Substitutions in a minibinder against a Capnocytophaga DUF4251 protein

The target was a DUF4251 domain-containing protein from Capnocytophaga, possibly just one domain of it: MKKNILKLFLLLTFTAIISQKIHSQEIDVVNRSGSLIVLPTFNNIMLAFTDENFVYNIMSKYNYSQKEGFLVARSDDYYAIKTSSNKLLFRCLPIDKVFFALALKDYQRYVSPSPEEYEGEDGVTYVFERKTNGMILSITLIINKLGGDIFVTINKDI

The starting binder had 63 residues: MDEDEREEEFRRALFDFVARARREAAGLPPDEARIYIRFAAVEFGFAYGDSPAELRYMLRHLQ

The two are predicted to dock like this:
Amino acid sequence: MKKNILKLFLLLTFTAIISQKIHSQEIDVVNRSGSLIVLPTFNNIMLAFTDENFVYNIMSKYNYSQKEGFLVARSDDYYAIKTSSNKLLFRCLPIDKVFFALALKDYQRYVSPSPEEYEGEDGVTYVFERKTNGMILSITLIINKLGGDIFVTINKDI
Amino acid sequence: MDEDEREEEFRRALFDFVARARREAAGLPPDEARIYIRFAAVEFGFAYGDSPAELRYMLRHLQ
Repeated sequence: MKKNILKLFLLLTFTAIISQKIHSQEIDVVNRSGSLIVLPTFNNIMLAFTDENFVYNIMSKYNYSQKEGFLVARSDDYYAIKTSSNKLLFRCLPIDKVFFALALKDYQRYVSPSPEEYEGEDGVTYVFERKTNGMILSITLIINKLGGDIFVTINKDI
Repeated sequence: MDEDEREEEFRRALFDFVARARREAAGLPPDEARIYIRFAAVEFGFAYGDSPAELRYMLRHLQ
């Protein structure tokens, strides 16, 4: 599939998901100890897939830098982002409970009110999935005592 | 490549990755080693997994 066609499908998919809500072109951030940290909001997920300047903006405006394949916040190496054309990872180590509470609320609102939940010895995993516009959006939220990951994929529904 | 062959390749790569991750986590307390391996497995899934099913398979088999 040509890159322009894929981007159009992604834009249509996210527009369909948030069609009755106002969405922002601004990246949602929070101040943590003097650093601006990119939040894992649904709006930021949309921007990561649809805004070609997303990576440039977080590096130039919020001082994220590249480290071992991740974009990391300069003053807190504990907030990291990894991105590709159809995948996105937020990592938070050590745990920031507010960071994940905001994510859970957003994903229940925009993706699925009833995610699959898997409790284990070391923590909990939530899986949010939504099929729309011929695409499958999946968000896996993994929370443990040391930190957590939010892994996002978007693929064609074949 | 059909879906069964792709699943088999993923499973083989995952097995090799888990063996490596366990060696790297050697010497950590057991609960920290499991968490380390889980974070490393998510990175593996980012590199090699293309679907929610592949990630769920990985997470279930590392528990």

The site consisted mostly of target strands, with hydrophobic L89, I142 and F151, positively charged K87 and R91, and a loop running from N144 to G147. The binder laid its second helix across this surface, with further contacts from the following loop and third helix. All structures and binding effects described here were predicted by computation, and none was measured in a laboratory.

Each design was made from, and compared with, the best one so far, called the template. Substitutions always refer to the binder.

1. E43R scored below the template. In the second helix, E43 had rested against target F70 and formed a salt bridge with target R91. The variant could not be placed with confidence, but replacing an attractive charge pair with two arginines was a likely cause.

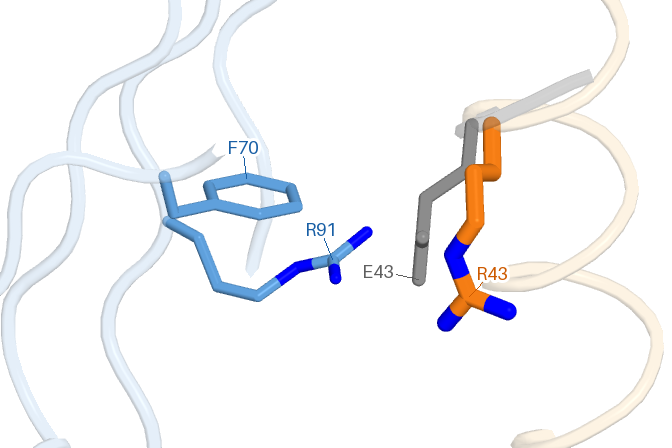
E43R near target F70 and R91, with the old side chain gray, the new one orange and target residues blue. These views use one predicted model apiece and draw its polar contacts as dashes; only those that persist from model to model count as bonds in the text.

2. D31S, D50T and L55K together scored far below the template and gave no reliable pose. Binder D31 and D50 had formed salt bridges with target K145 and K87, while L55 had lain against target T140 and F151. Removing two acids and putting a charge beside an aromatic ring could each have hurt, but their effects were not separated.

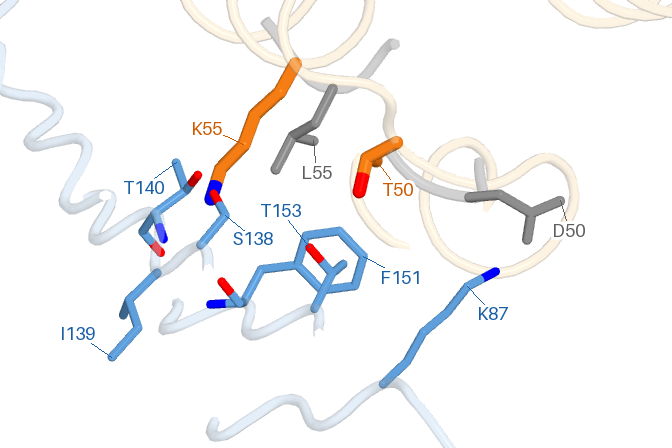
L55K and D50T laid onto the template's pose, near target K87, T140 and F151.

3. G49A scored above the template and replaced it. This loop position made a backbone hydrogen bond to target K87 both before and after. Elsewhere, binder V42 and P52 gained contact with target F151 and N155, while a few contacts disappeared, including binder D50's salt bridge with target K87. Alanine may have steadied the loop by limiting backbone freedom, though the contacts offered no clear explanation.

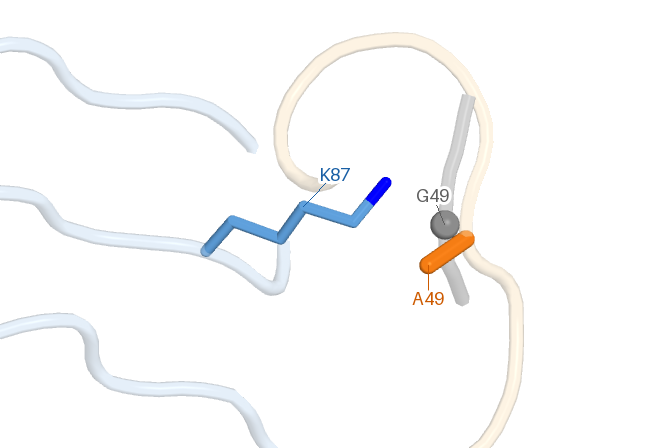
G49A beside target K87.

4. With F39R, the design scored below the template. F39, in the second helix, had made a backbone hydrogen bond to target R91 and touched R91, L93, N144, G147, G148 and D149. Arginine kept only the L93 contact and brought its positive charge close to R91. Lost packing and repulsion probably both contributed.

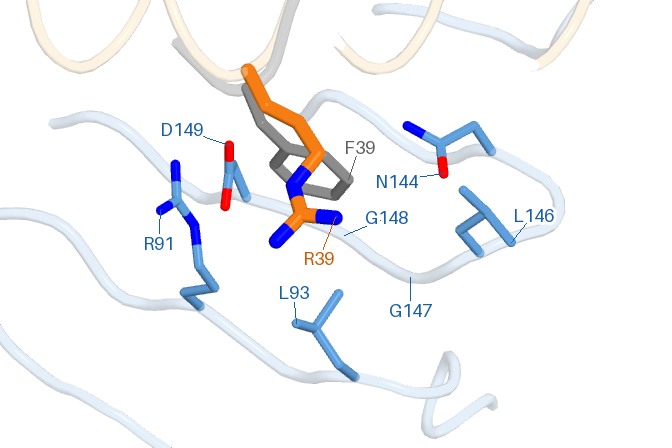
F39R among target R91, L93, N144 and G147 to D149.

5. The combination of F39Y, A49H and Q63L scored far below the template. It added a hydroxyl to the ring beside target R91 and G147 to D149, enlarged the loop residue bonded to target K87, and changed a terminal residue that had only grazed target Y118 and T125. Crowding was plausible, but no dependable pose emerged and no single substitution could be blamed.

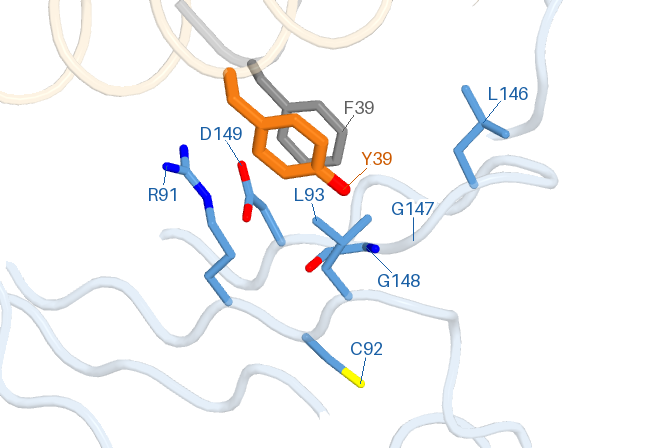
F39Y near target R91, L93 and G147 to D149.

6. R34Q, I35D and E43D, all in the second helix, scored far above the template and were carried forward together. Q34 gave up salt bridges with target E121 and D122 but still touched D122. Where I35 had simply leaned on target D122 and the N144 to L146 loop, D35 hydrogen-bonded to the backbone of K145, L146 and G147. D43 kept the salt bridge with target R91 while losing contact with F70, and binder R38 traded a hydrogen bond to target T125 for one to N144. A carboxylate suits a run of backbone NH groups, so D35 was an appealing explanation, but it was never tested alone.

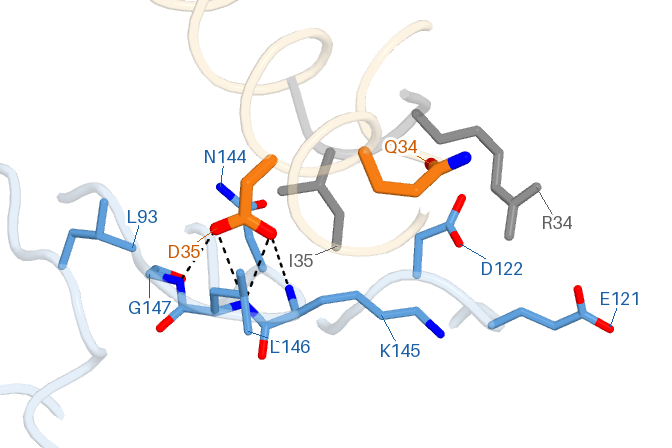
I35D and R34Q near target E121, D122 and the N144 to G147 loop.

7. S51N scored far below the template. Both serine and asparagine at this loop position only brushed target N155. Binder L62 lost contact with target I142, and binder R38 gained a hydrogen bond to target T125. These changes did not explain so large a drop. Serine often caps the start of a helix, so the cause may have lain within the binder.

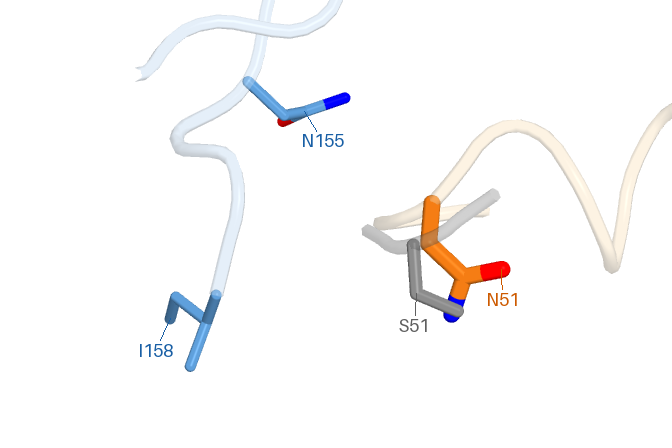
S51N near target N155 and I158.

8. P52H scored above the template and took its place. Near the start of the third helix, proline had made only glancing contact with target I136 and N155. Histidine settled against I136 and E129 and hydrogen-bonded to E129. Binder R56 also gained salt bridges with target E116 and E129 and a hydrogen bond to Y118, although binder D50 lost a salt bridge with target K87. The gain probably came from engaging this acidic patch.

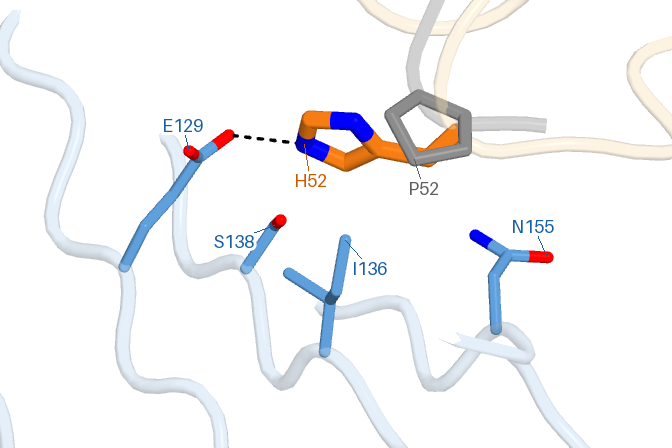
P52H among target E129, I136, S138 and N155.

9. G45A scored far below the template. This second-helix glycine had scarcely met target K87 and F151, and alanine pressed directly against F151. However, binder M58 lost its contact with F151, binder E32 lost target L146, and binder D35 lost its hydrogen bond to target G147. Even a methyl group may have been enough to unseat the helix here.

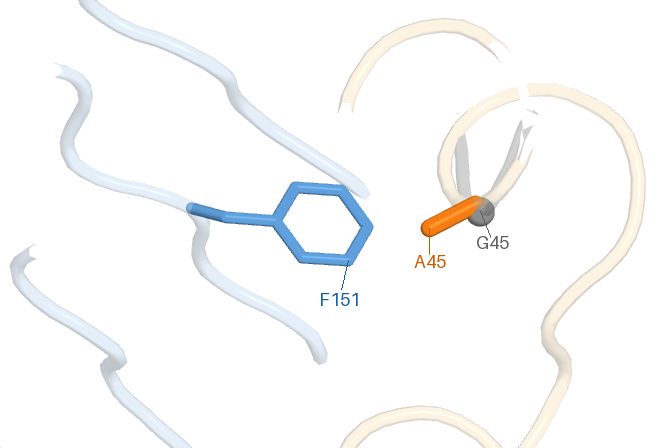
G45A beside target F151.

10. A design carrying A26S, R38M and L62I scored far below the template, and its placement was uncertain. Loop residue A26 had made no consistent target contact, R38 had touched target D122 and hydrogen-bonded to N144, and L62 had rested on target I142. Losing the polar tip at position 38 was one possible cause, which this design alone could not establish.

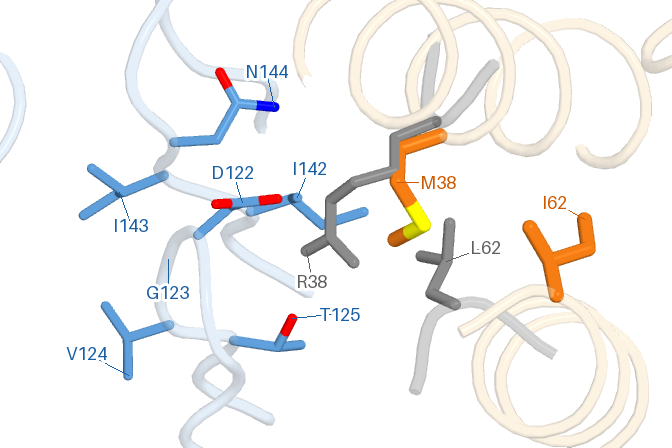
R38M and L62I near target D122, T125, I142 and N144.

11. R38M by itself also scored far below the template, again without a trustworthy pose, so it was sufficient for a large drop. Methionine is long and flexible like arginine, but lacks its charge and hydrogen-bond donors. Those probably mattered beside target D122 and N144.

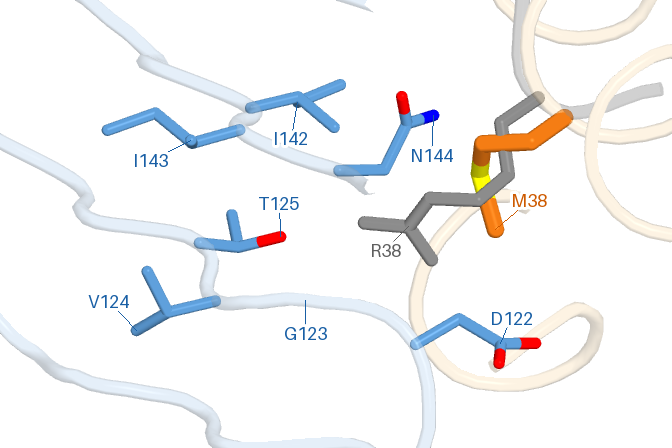
R38M near target D122, T125 and N144.

12. F39I scored far below the template. Isoleucine still touched target R91, but the backbone hydrogen bond to it and the contacts with G147, G148 and D149 were gone. Binder D35 also lost its hydrogen bond to target G147. Hydrophobicity alone was apparently insufficient, and the flat ring seemed to fit this glycine-lined surface better than a short, branched side chain.

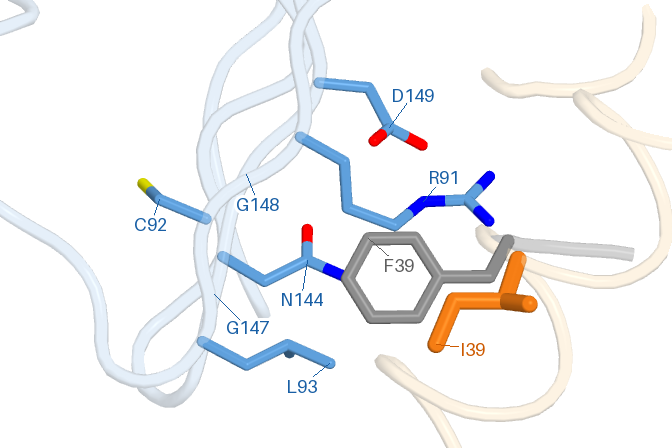
F39I among target R91, L93 and G147 to D149.

13. Together, D43S, L55F and Q63Y scored far below the template. They removed the acid paired with target R91, enlarged the residue against target F151 and T153, and put a ring at the terminus beside target Y118. With no reliable pose, charge loss and crowding could not be told apart.

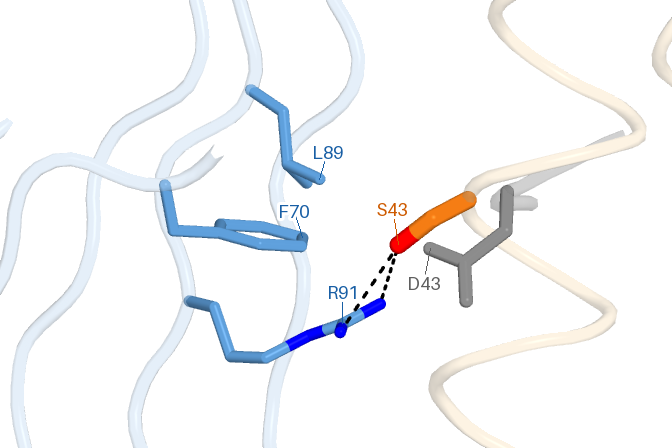
D43S near target F70, L89 and R91.

14. R38Y, D43E and L62E scored far below the template and left the binding pose uncertain. Tyrosine replaced the arginine bonded to target N144, the acid facing target R91 grew longer, and a charge replaced the leucine against hydrophobic target I142. Glutamate at position 43 had paired with R91 in earlier templates, making the other two likelier suspects, though none was isolated.

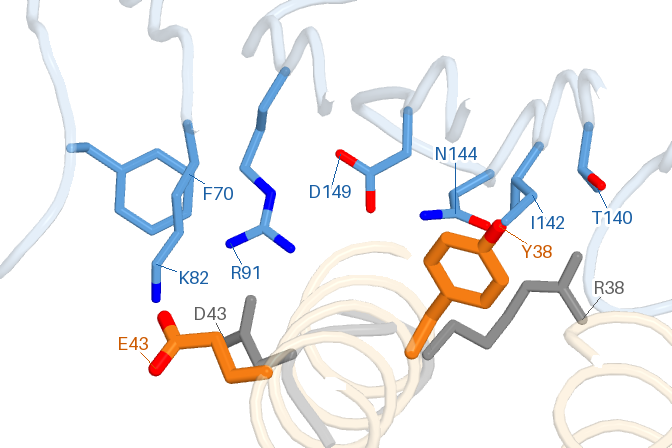
R38Y and D43E laid onto the template's pose, near target R91, I142 and N144.

15. D43M alone scored far below the template. No convincing pose was found, but methionine could not have kept aspartate's salt bridge with target R91. Taken with E43R, this suggested that the position needed a negative charge.

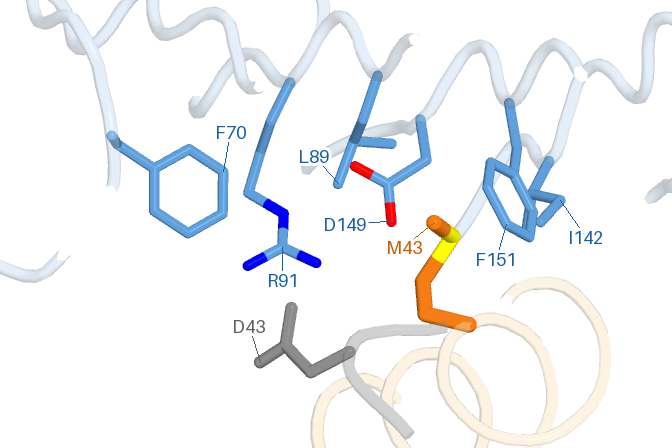
D43M laid onto the template's pose, near target F70, L89 and R91.

16. Combining D35T, F39I and H52P gave a design that scored far below the template. T35 touched only target L146 and lacked aspartate's backbone hydrogen bonds, while I39 again touched only target R91. P52 lay against target S138 and N155 instead of bonding to E129, and binder R38 lost its hydrogen bond to target N144. Since F39I had caused a large drop by itself, the cost of the other two was unclear.

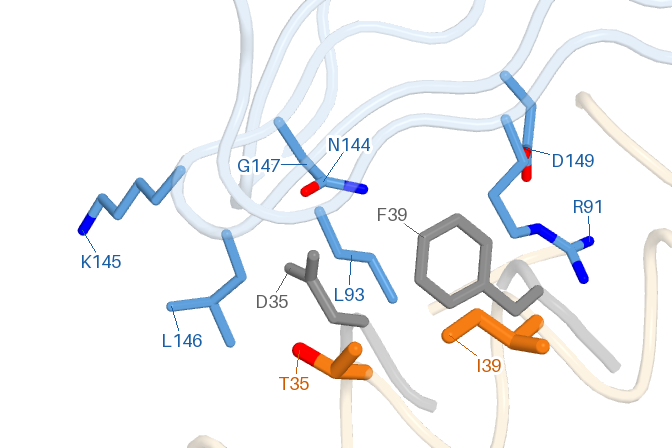
F39I and D35T near target R91 and the N144 to G147 loop.

17. F46M scored far below the template. F46, in the second helix, had nestled among target K82, T83, S84, K87, L88, L89 and F151 and made a backbone hydrogen bond to K87. The variant's pose was unresolved, but a slimmer, flexible side chain probably could not fill the space as the ring had.

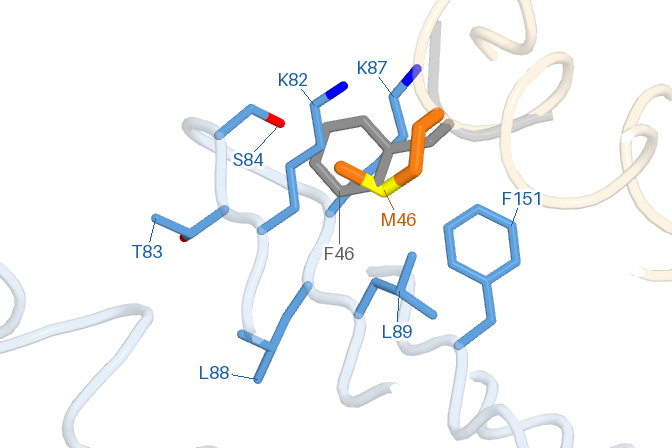
F46M among target K82 to S84, K87 to L89 and F151.

18. V42Y scored far below the template. Valine had fitted against target L89, D149 and F151 from the second helix. Tyrosine was probably too large for that space, although there was no dependable pose to confirm a clash.

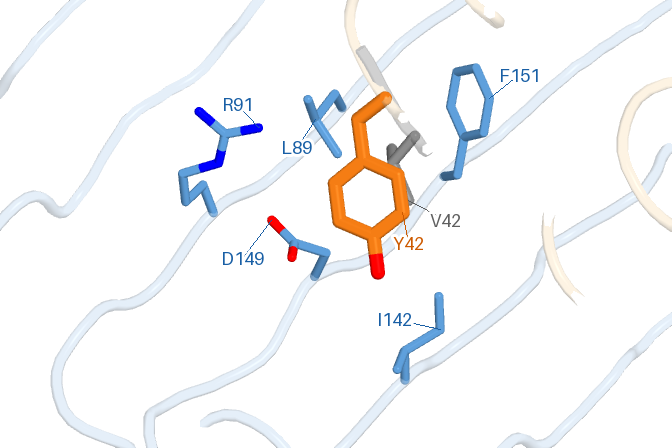
V42Y near target L89, D149 and F151.

The best binder overall was design 8, which carried R34Q, I35D, E43D, G49A and P52H. It scored far above the starting binder and had a confidently predicted interface: MDEDEREEEFRRALFDFVARARREAAGLPPDEAQDYIRFAAVDFGFAYADSHAELRYMLRHLQ

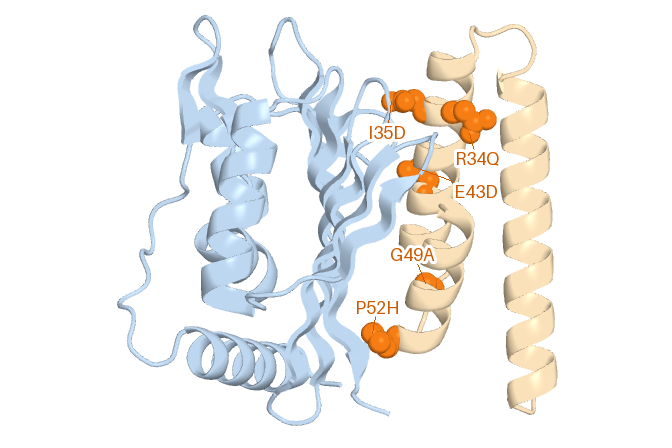
The final complex, with the target pale blue, the binder pale orange and side chains that differ from the start as orange spheres.

For this target, the predictions favored a closely fitted second helix. Its core was phenylalanine at binder position 39 against target R91 and G147 to D149, phenylalanine at 46 against target K82 to S84, K87 to L89 and F151, a compact valine at 42, and glycine at 45. Around it, they favored an acid at 43 for target R91 and arginine at 38 for target D122 and N144. Aspartate at 35 gripped the target's K145 to G147 backbone, although its benefit was seen only alongside Q34 and D43.

Beyond that helix, the preferred binder residues were alanine at 49, serine at 51 and histidine at 52, with H52 and R56 meeting the acidic patch around target E129. Binder L55, M58, L59 and L62 covered target F151, T153, T140 and I142, but none was varied alone. The predictions argued against added bulk at 42 or 45, nonaromatic replacements at 39 or 46, loss of the charges at 38 or 43, and a positive side chain facing target R91.